Reading a minibinder's interface with RidA

The target is the enamine deaminase RidA (YjgF/YER057c/UK114 family) from Uruburuella suis, possibly a single domain of it: MNNLSKLLLAGVCLAISNAAWADEITRHPLPNFPTSLAVEVPAGASTIYLNGVVPGIIDNKADPRSEAAYGNTAQQTANVLAEIEKRLKSLGLGMSDVVKMQVFLKAPQGQNDMDFRGFSQSYLRFFDAKAGVKLPARSLLQTQGFANPGWLVEIDVIAARPAQNR

The starting design is an 87-residue helical minibinder: SEKEEEIEKEIKEMIKMLKEVADELAEAIEKGDLEQAQILKEQFYDALVILENFLEENGVDDEEVKEELEKLEERMEALEKLVRKMR

Modelled complex:
Amino acid sequence: MNNLSKLLLAGVCLAISNAAWADEITRHPLPNFPTSLAVEVPAGASTIYLNGVVPGIIDNKADPRSEAAYGNTAQQTANVLAEIEKRLKSLGLGMSDVVKMQVFLKAPQGQNDMDFRGFSQSYLRFFDAKAGVKLPARSLLQTQGFANPGWLVEIDVIAARPAQNR
Amino acid sequence: SEKEEEIEKEIKEMIKMLKEVADELAEAIEKGDLEQAQILKEQFYDALVILENFLEENGVDDEEVKEELEKLEERMEALEKLVRKMR
């Protein structure tokens, strides 16, 4: 029997010890992957549900209903995540406060499948664990389309604001 | 150098993990488990991009590593074709 259960228990014990003195968000790691296994939000924290974010135009000379207006999956993902970061900042939050992310991807025109590699390239620039960014739980789905046929990406996030001493 | 040895060790561990994920994906395909196959495909590409970023950040230009990655990507291309047939 490997020590996976012991690693999870040790991590939980350390988190429980810290939680006795603070209302902190607990992130259960998923080793070697850039997402959390789970994120626990304590009762004293606020949960913030951001509106879904779609990409903005990066080429205003292209047809606004085409992929060219918005870029490839990596470019659209970077655009969407930058907007999410901006909205979080307006609420006094950052990317490390994101607890859940839901990603919808569409296959680029002429391709059979979503461009997950392109998504991942941009995602890792915003959720860089070695830079100290805390990782969300993440689900990702391939969709057949969006309201605008040029969009390849839509991202919804849930953030949490830790409780503050009063 | 000690730093160079640590980098080589980390690369080998990341490649080993990529191989393990690809093996699990092949098993999921054999079982007809499309949902697990999709999850493992996502995990593989996230891990691959992490490794690619690590190589770039450390200036690694190693032919043995390039050959290992090419073999892994060829394997993944074959597995992705099988996953598409399951849909």

All structures and binding outcomes here are computed; none comes from an experiment.

The binder leans mainly on helix 2. Its E42, Y45 and D46 meet target F116, while V49 and I50 rest against target L124. Binder M17, V21 and Q43 face the target loop containing N32 and F33. Binder E52 and E73 form salt bridges with target R117, and binder R84 forms one with target D113.

Each variant is compared with the parent, the best design so far. Substitutions are always in the binder, and the residues they contact are the target's.

M17 in helix 1 packs against N32, and V49 against S120, Q121 and L124. What follows from M17→G and V49→I?

Result: The modelled interaction gets much weaker. G17 makes no lasting contact, and I49 trades S120 for R117. Glycine removes packing and tends to loosen helices, which may contribute.

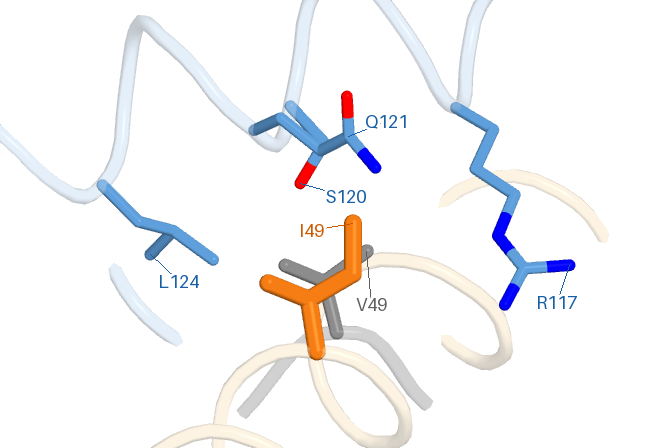
V49→I beside target R117, S120, Q121 and L124, with the old side chain gray, the new one orange and target residues blue. Only one of the repeated predictions is pictured each time, with dashes for its possible hydrogen bonds; the text goes by what most predictions agree on, which may be fewer bonds.

V21 touches F33, V49 lies on the target helix, and E52 and E73 pair with R117. How does a variant with V21→M, V49→T, E52→D and E73→W fare?

Result: It is far inferior by the score, with no reliable placement on the target. Tryptophan cannot replace E73's charge, and threonine makes a packing position more polar; either could matter.

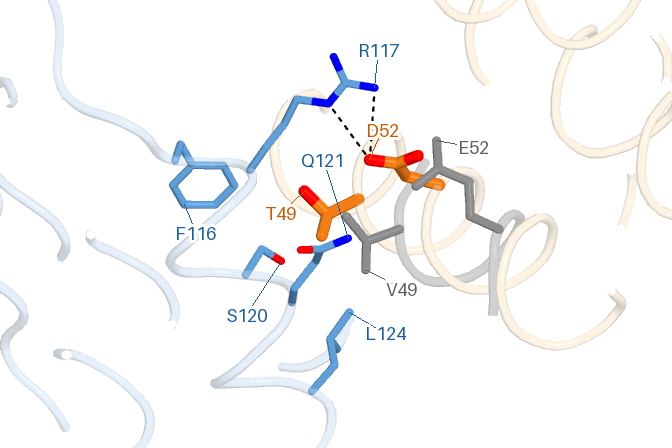
V49→T and E52→D near target F116, R117 and L124.

Besides V21 and E52, consider I50, against P34 and L124, and R87, which grazes Q142. What do V21→A, I50→R, E52→R and R87→Q do?

Result: They are predicted to destabilize the complex greatly, leaving its geometry uncertain. Plausibly, R52 repels R117, and R50 brings charge to a hydrophobic patch.

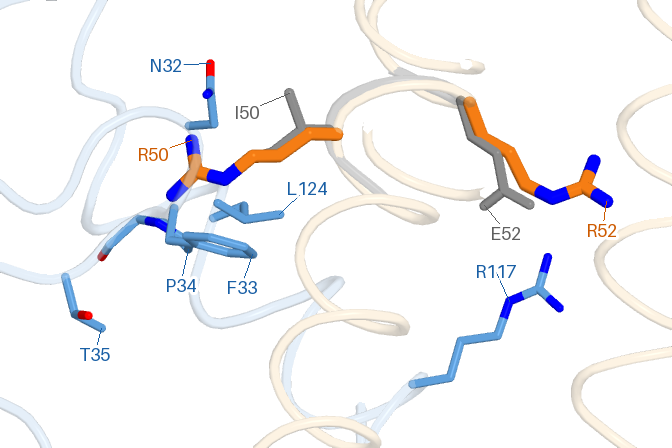
I50→R and E52→R, overlaid on the parent's pose, near target P34, R117 and L124.

E52 pairs with R117, and R84 in helix 3 with D113. What happens with E52→K and R84→Y?

Result: The pair is computed to be highly unfavorable, and no dependable pose emerges. Both substitutions remove a charge that complements the target, a likely cause.

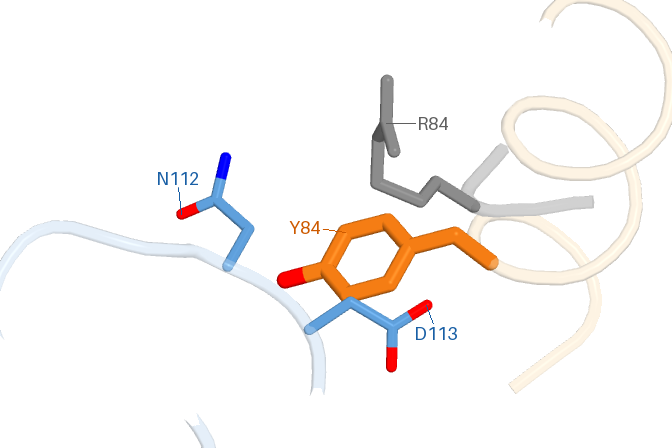
R84→Y beside target N112 and D113.

M17 meets N32, Q38 brushes M114, E42 packs against F116 and L140, and R84 pairs with D113. What about M17→F, Q38→E, E42→D and R84→K?

Result: The modelled interaction weakens sharply, and the binder's position is unresolved. D42 and K84 keep their charges but have less reach, though no single culprit can be identified.

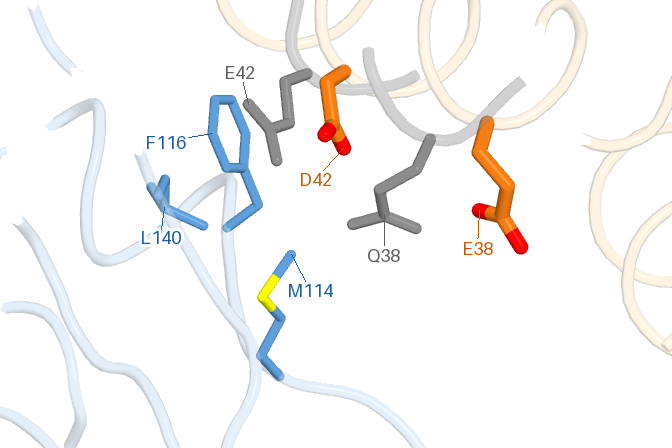
E42→D and Q38→E near target M114, F116 and L140.

With M17 against N32 and E52 paired with R117, what is the effect of M17→L and E52→D?

Result: This pair is predicted to stabilize the complex, and the variant becomes the parent. L17 reaches F33 as well as N32, and D52 keeps the salt bridge, although I50 loses P34. Leucine may fit the loop better, but the credit cannot be divided. D52 also appeared in an unfavorable variant, so its companions probably caused that loss.

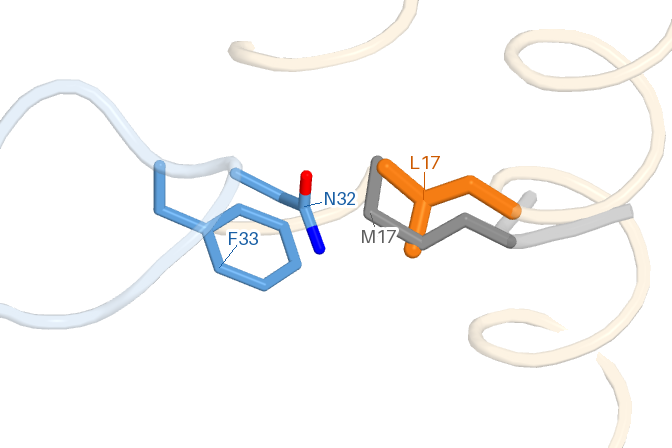
M17→L beside target N32 and F33.

Q43 in helix 2 rests on F33, and R84 pairs with D113. How do Q43→L and R84→Y compare?

Result: By the score they are far inferior, and the binder shifts. L43 touches N32 and F33, but L17 loses F33. Y84 packs against N112, while binder K41 takes up D113 and binder E57 approaches the like-charged D128. Both variants with Y84 fare badly, suggesting that tyrosine replaces the charged arginine poorly.

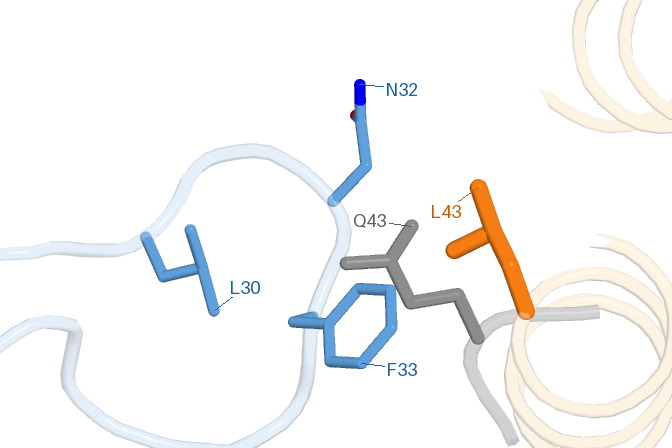
Q43→L near target L30, N32 and F33.

In this parent, E42 touches F116, E73 pairs with R117, R87 pairs with D113, and E80 has no stable contact. What comes of E42→D, E73→D, E80→P and R87→T?

Result: The set is computed to be strongly unfavorable. D42 keeps F116, but D73 only grazes R117, and neither T87 nor R84 bridges to D113. P80 makes no lasting contact, yet proline may distort helix 3, which supports these charge pairs.

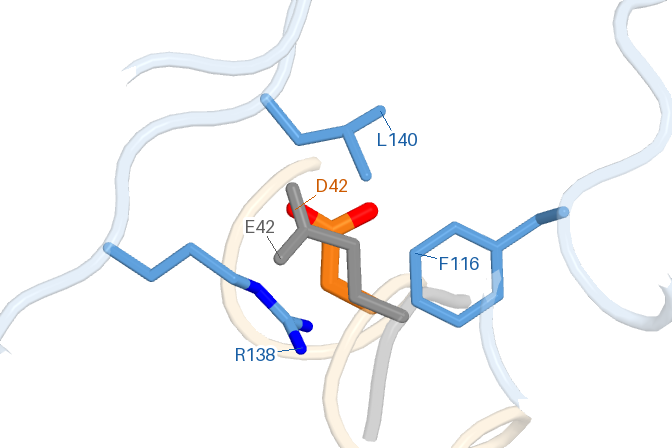
E42→D near target F116, R138 and L140.

Q43 meets F33, L48 skims R117, and E73 and R84 hold their salt bridges. What do Q43→F, L48→F, E73→G and R84→L bring?

Result: A large destabilization is predicted, with no trustworthy pose. Stripping those charges from helix 3 probably hurts, and the aromatic rings may crowd the interface.

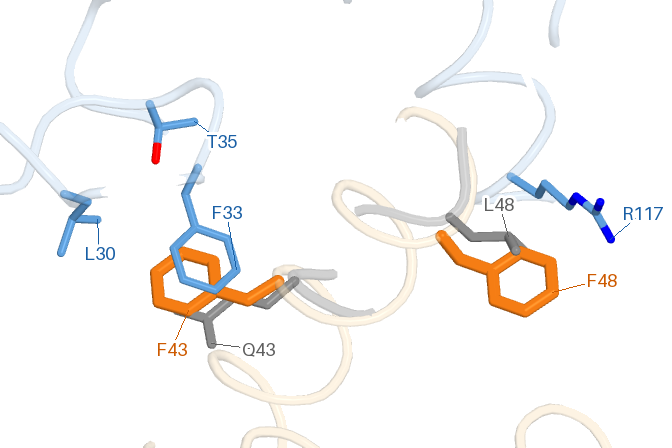
Q43→F and L48→F near target F33 and R117.

Q38 brushes M114, Q43 meets F33, Y45 lies against F116 and R117, and E80 lacks a steady partner. What happens with Q38→N, Q43→A, Y45→F and E80→M?

Result: The modelled interaction becomes far weaker. A43 and F45 keep their partners, N38 loses its light contact, and M80 grazes D113. R87 loses its bridge to D113, but these modest changes do not readily explain so large a drop.

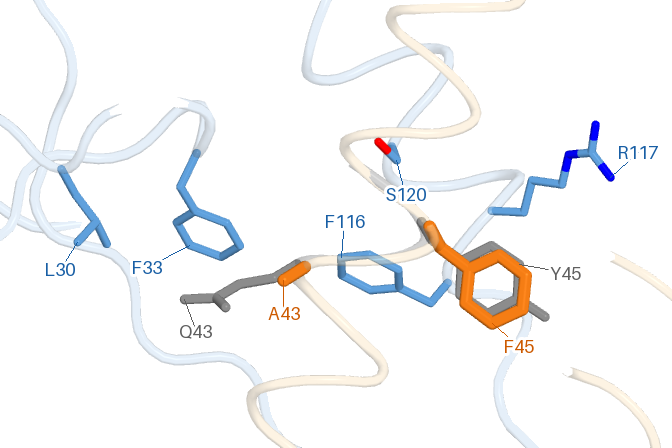
Y45→F and Q43→A near target F33, F116 and R117.

K12 has no steady target contact, E42 touches F116, Q43 packs against F33, and A47 just reaches F33. How do K12→Q, E42→V, Q43→K and A47→N fare?

Result: The variant is superior by the score and becomes the parent. N47 donates a hydrogen bond to the backbone of N32. V42 and K43 keep their partners, Q12 stays clear, and L17 loses F33. The new bond may anchor the loop, and nonpolar valine may suit the F116 ring, but neither is tested alone.

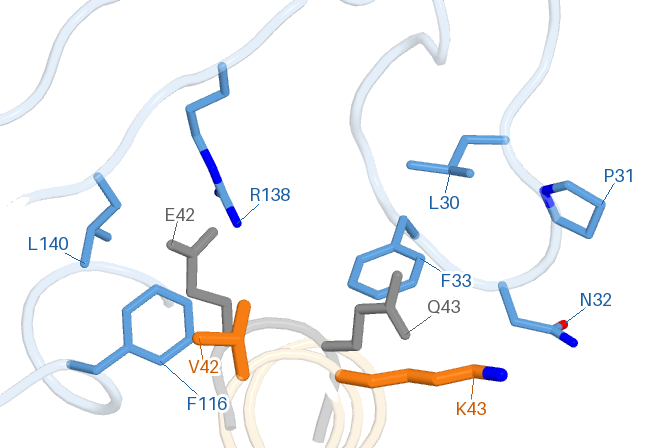
E42→V and Q43→K near target N32, F33 and F116.

Neither K3 in helix 1 nor E74 in helix 3 has a lasting target contact. What do K3→R and E74→D do?

Result: The modelled interaction is essentially unchanged, and the parent is kept. Both substitutions preserve charge and remain off the interface, which probably explains it.

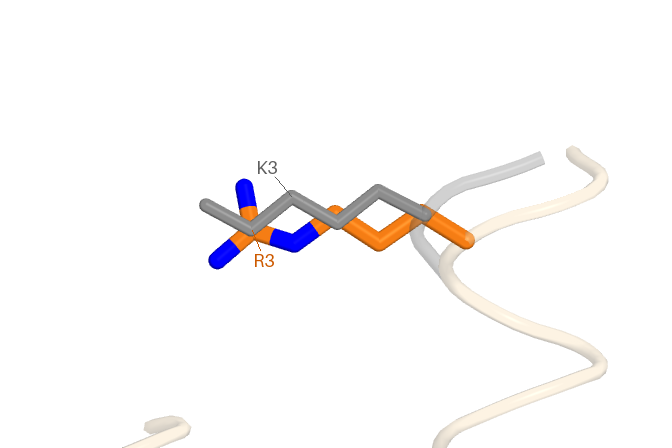
K3→R, with no target residue near enough to draw.

Y45 packs against F116 and R117, and L48 skims R117. What is the effect of Y45→Q and L48→E?

Result: This combination is computed to be unfavorable. E48 gains a salt bridge to R117, but E73 loses its own, and Q45 touches only F116. The acids may simply exchange roles while the ring's packing is lost.

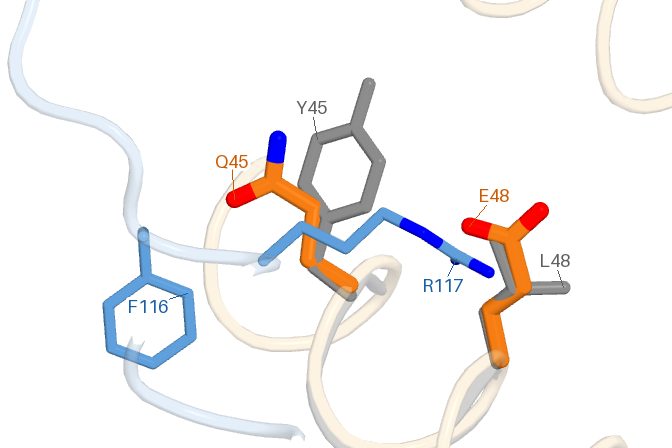
Y45→Q and L48→E beside target F116 and R117.

I50 rests on L124, and E73 pairs with R117. What follows from I50→Y and E73→P?

Result: They are predicted to destabilize the complex severely. Y50 leaves L124 to pack and hydrogen-bond with K130, and P73 scarcely reaches R117. The new bond apparently cannot offset the lost packing, lost bridge and possible helix distortion.

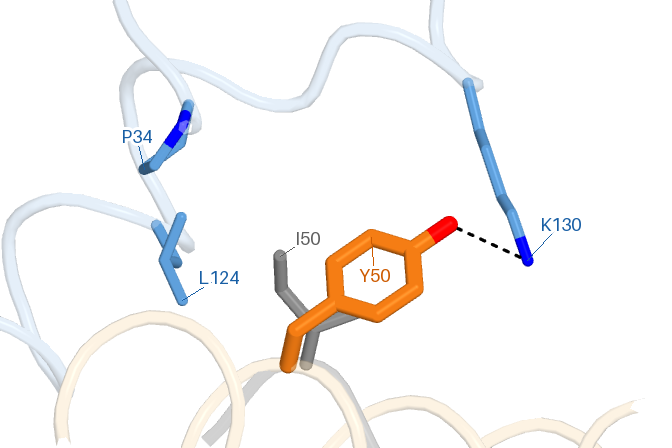
I50→Y near target P34, L124 and K130.

Y45 lies against F116 and R117. D46 packs against P34 and F116, hydrogen-bonds to S120 and pairs with R138. How do Y45→Q and D46→F compare?

Result: They are far inferior by the score, and the docking is uncertain. Q45 did less harm alongside E48, so suspicion falls on F46, which is bulky and can make neither of aspartate's polar interactions.

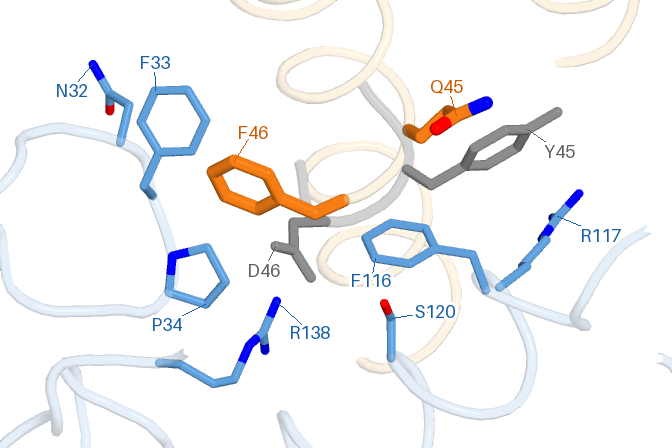
D46→F and Y45→Q near target F116, S120 and R138.

I39 grazes F33, V49 packs against S120, Q121 and L124, and E73 pairs with R117. E57 pairs with K130, close to the like-charged D128. What about I39→T, V49→Y, E57→D and E73→Q?

Result: The modelled interaction gets much weaker, with no convincing pose. Tyrosine may be too large for valine's site, and Q73 lacks the charge for a salt bridge.

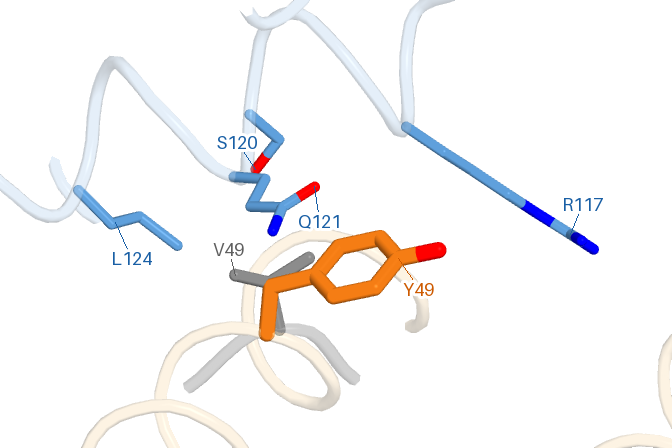
V49→Y beside target R117, S120, Q121 and L124.

The best design overall carries K12→Q, M17→L, E42→V, Q43→K, A47→N and E52→D. It is superior to the start by the score, and its interface is predicted with confidence: SEKEEEIEKEIQEMIKLLKEVADELAEAIEKGDLEQAQILKVKFYDNLVILDNFLEENGVDDEEVKEELEKLEERMEALEKLVRKMR

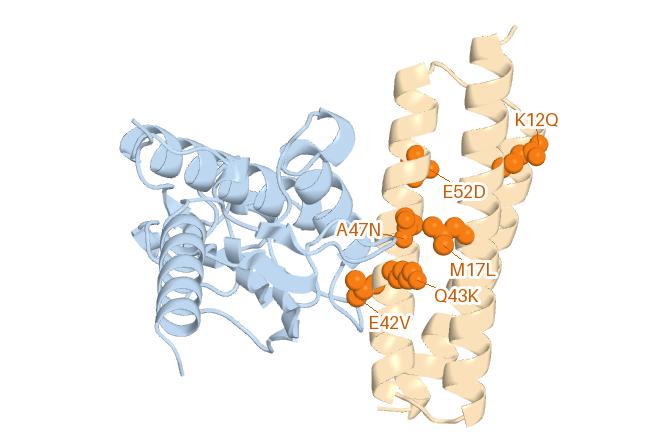
The whole final complex, with the target pale blue, the binder pale orange and side chains that differ from the start as orange spheres.

Because substitutions came in groups, preferences at single positions remain inferences. The predictions favor an interface carried by binder helix 2. At its center, D46 is a small acid that meets target S120 and R138. Aromatic Y45 and nonpolar V42 pack against target F116, and compact hydrophobic V49 and I50 against target L124. At the target loop, the favored set is binder L17 against N32, K43 against F33 and the amide of N47 bonded to the N32 backbone.

Around this center, the predictions favor complementary charges: acids at binder 52 and 73 for target R117, glutamate at 57 for target K130, and arginine at 84 for target D113. Every variant that replaces binder V49, I50, E73 or R84 is computed to be much worse. The predictions also argue against positive charge at binder 52, bulky rings at 46, 49 or 50, and glycine or proline in the helices that face the target.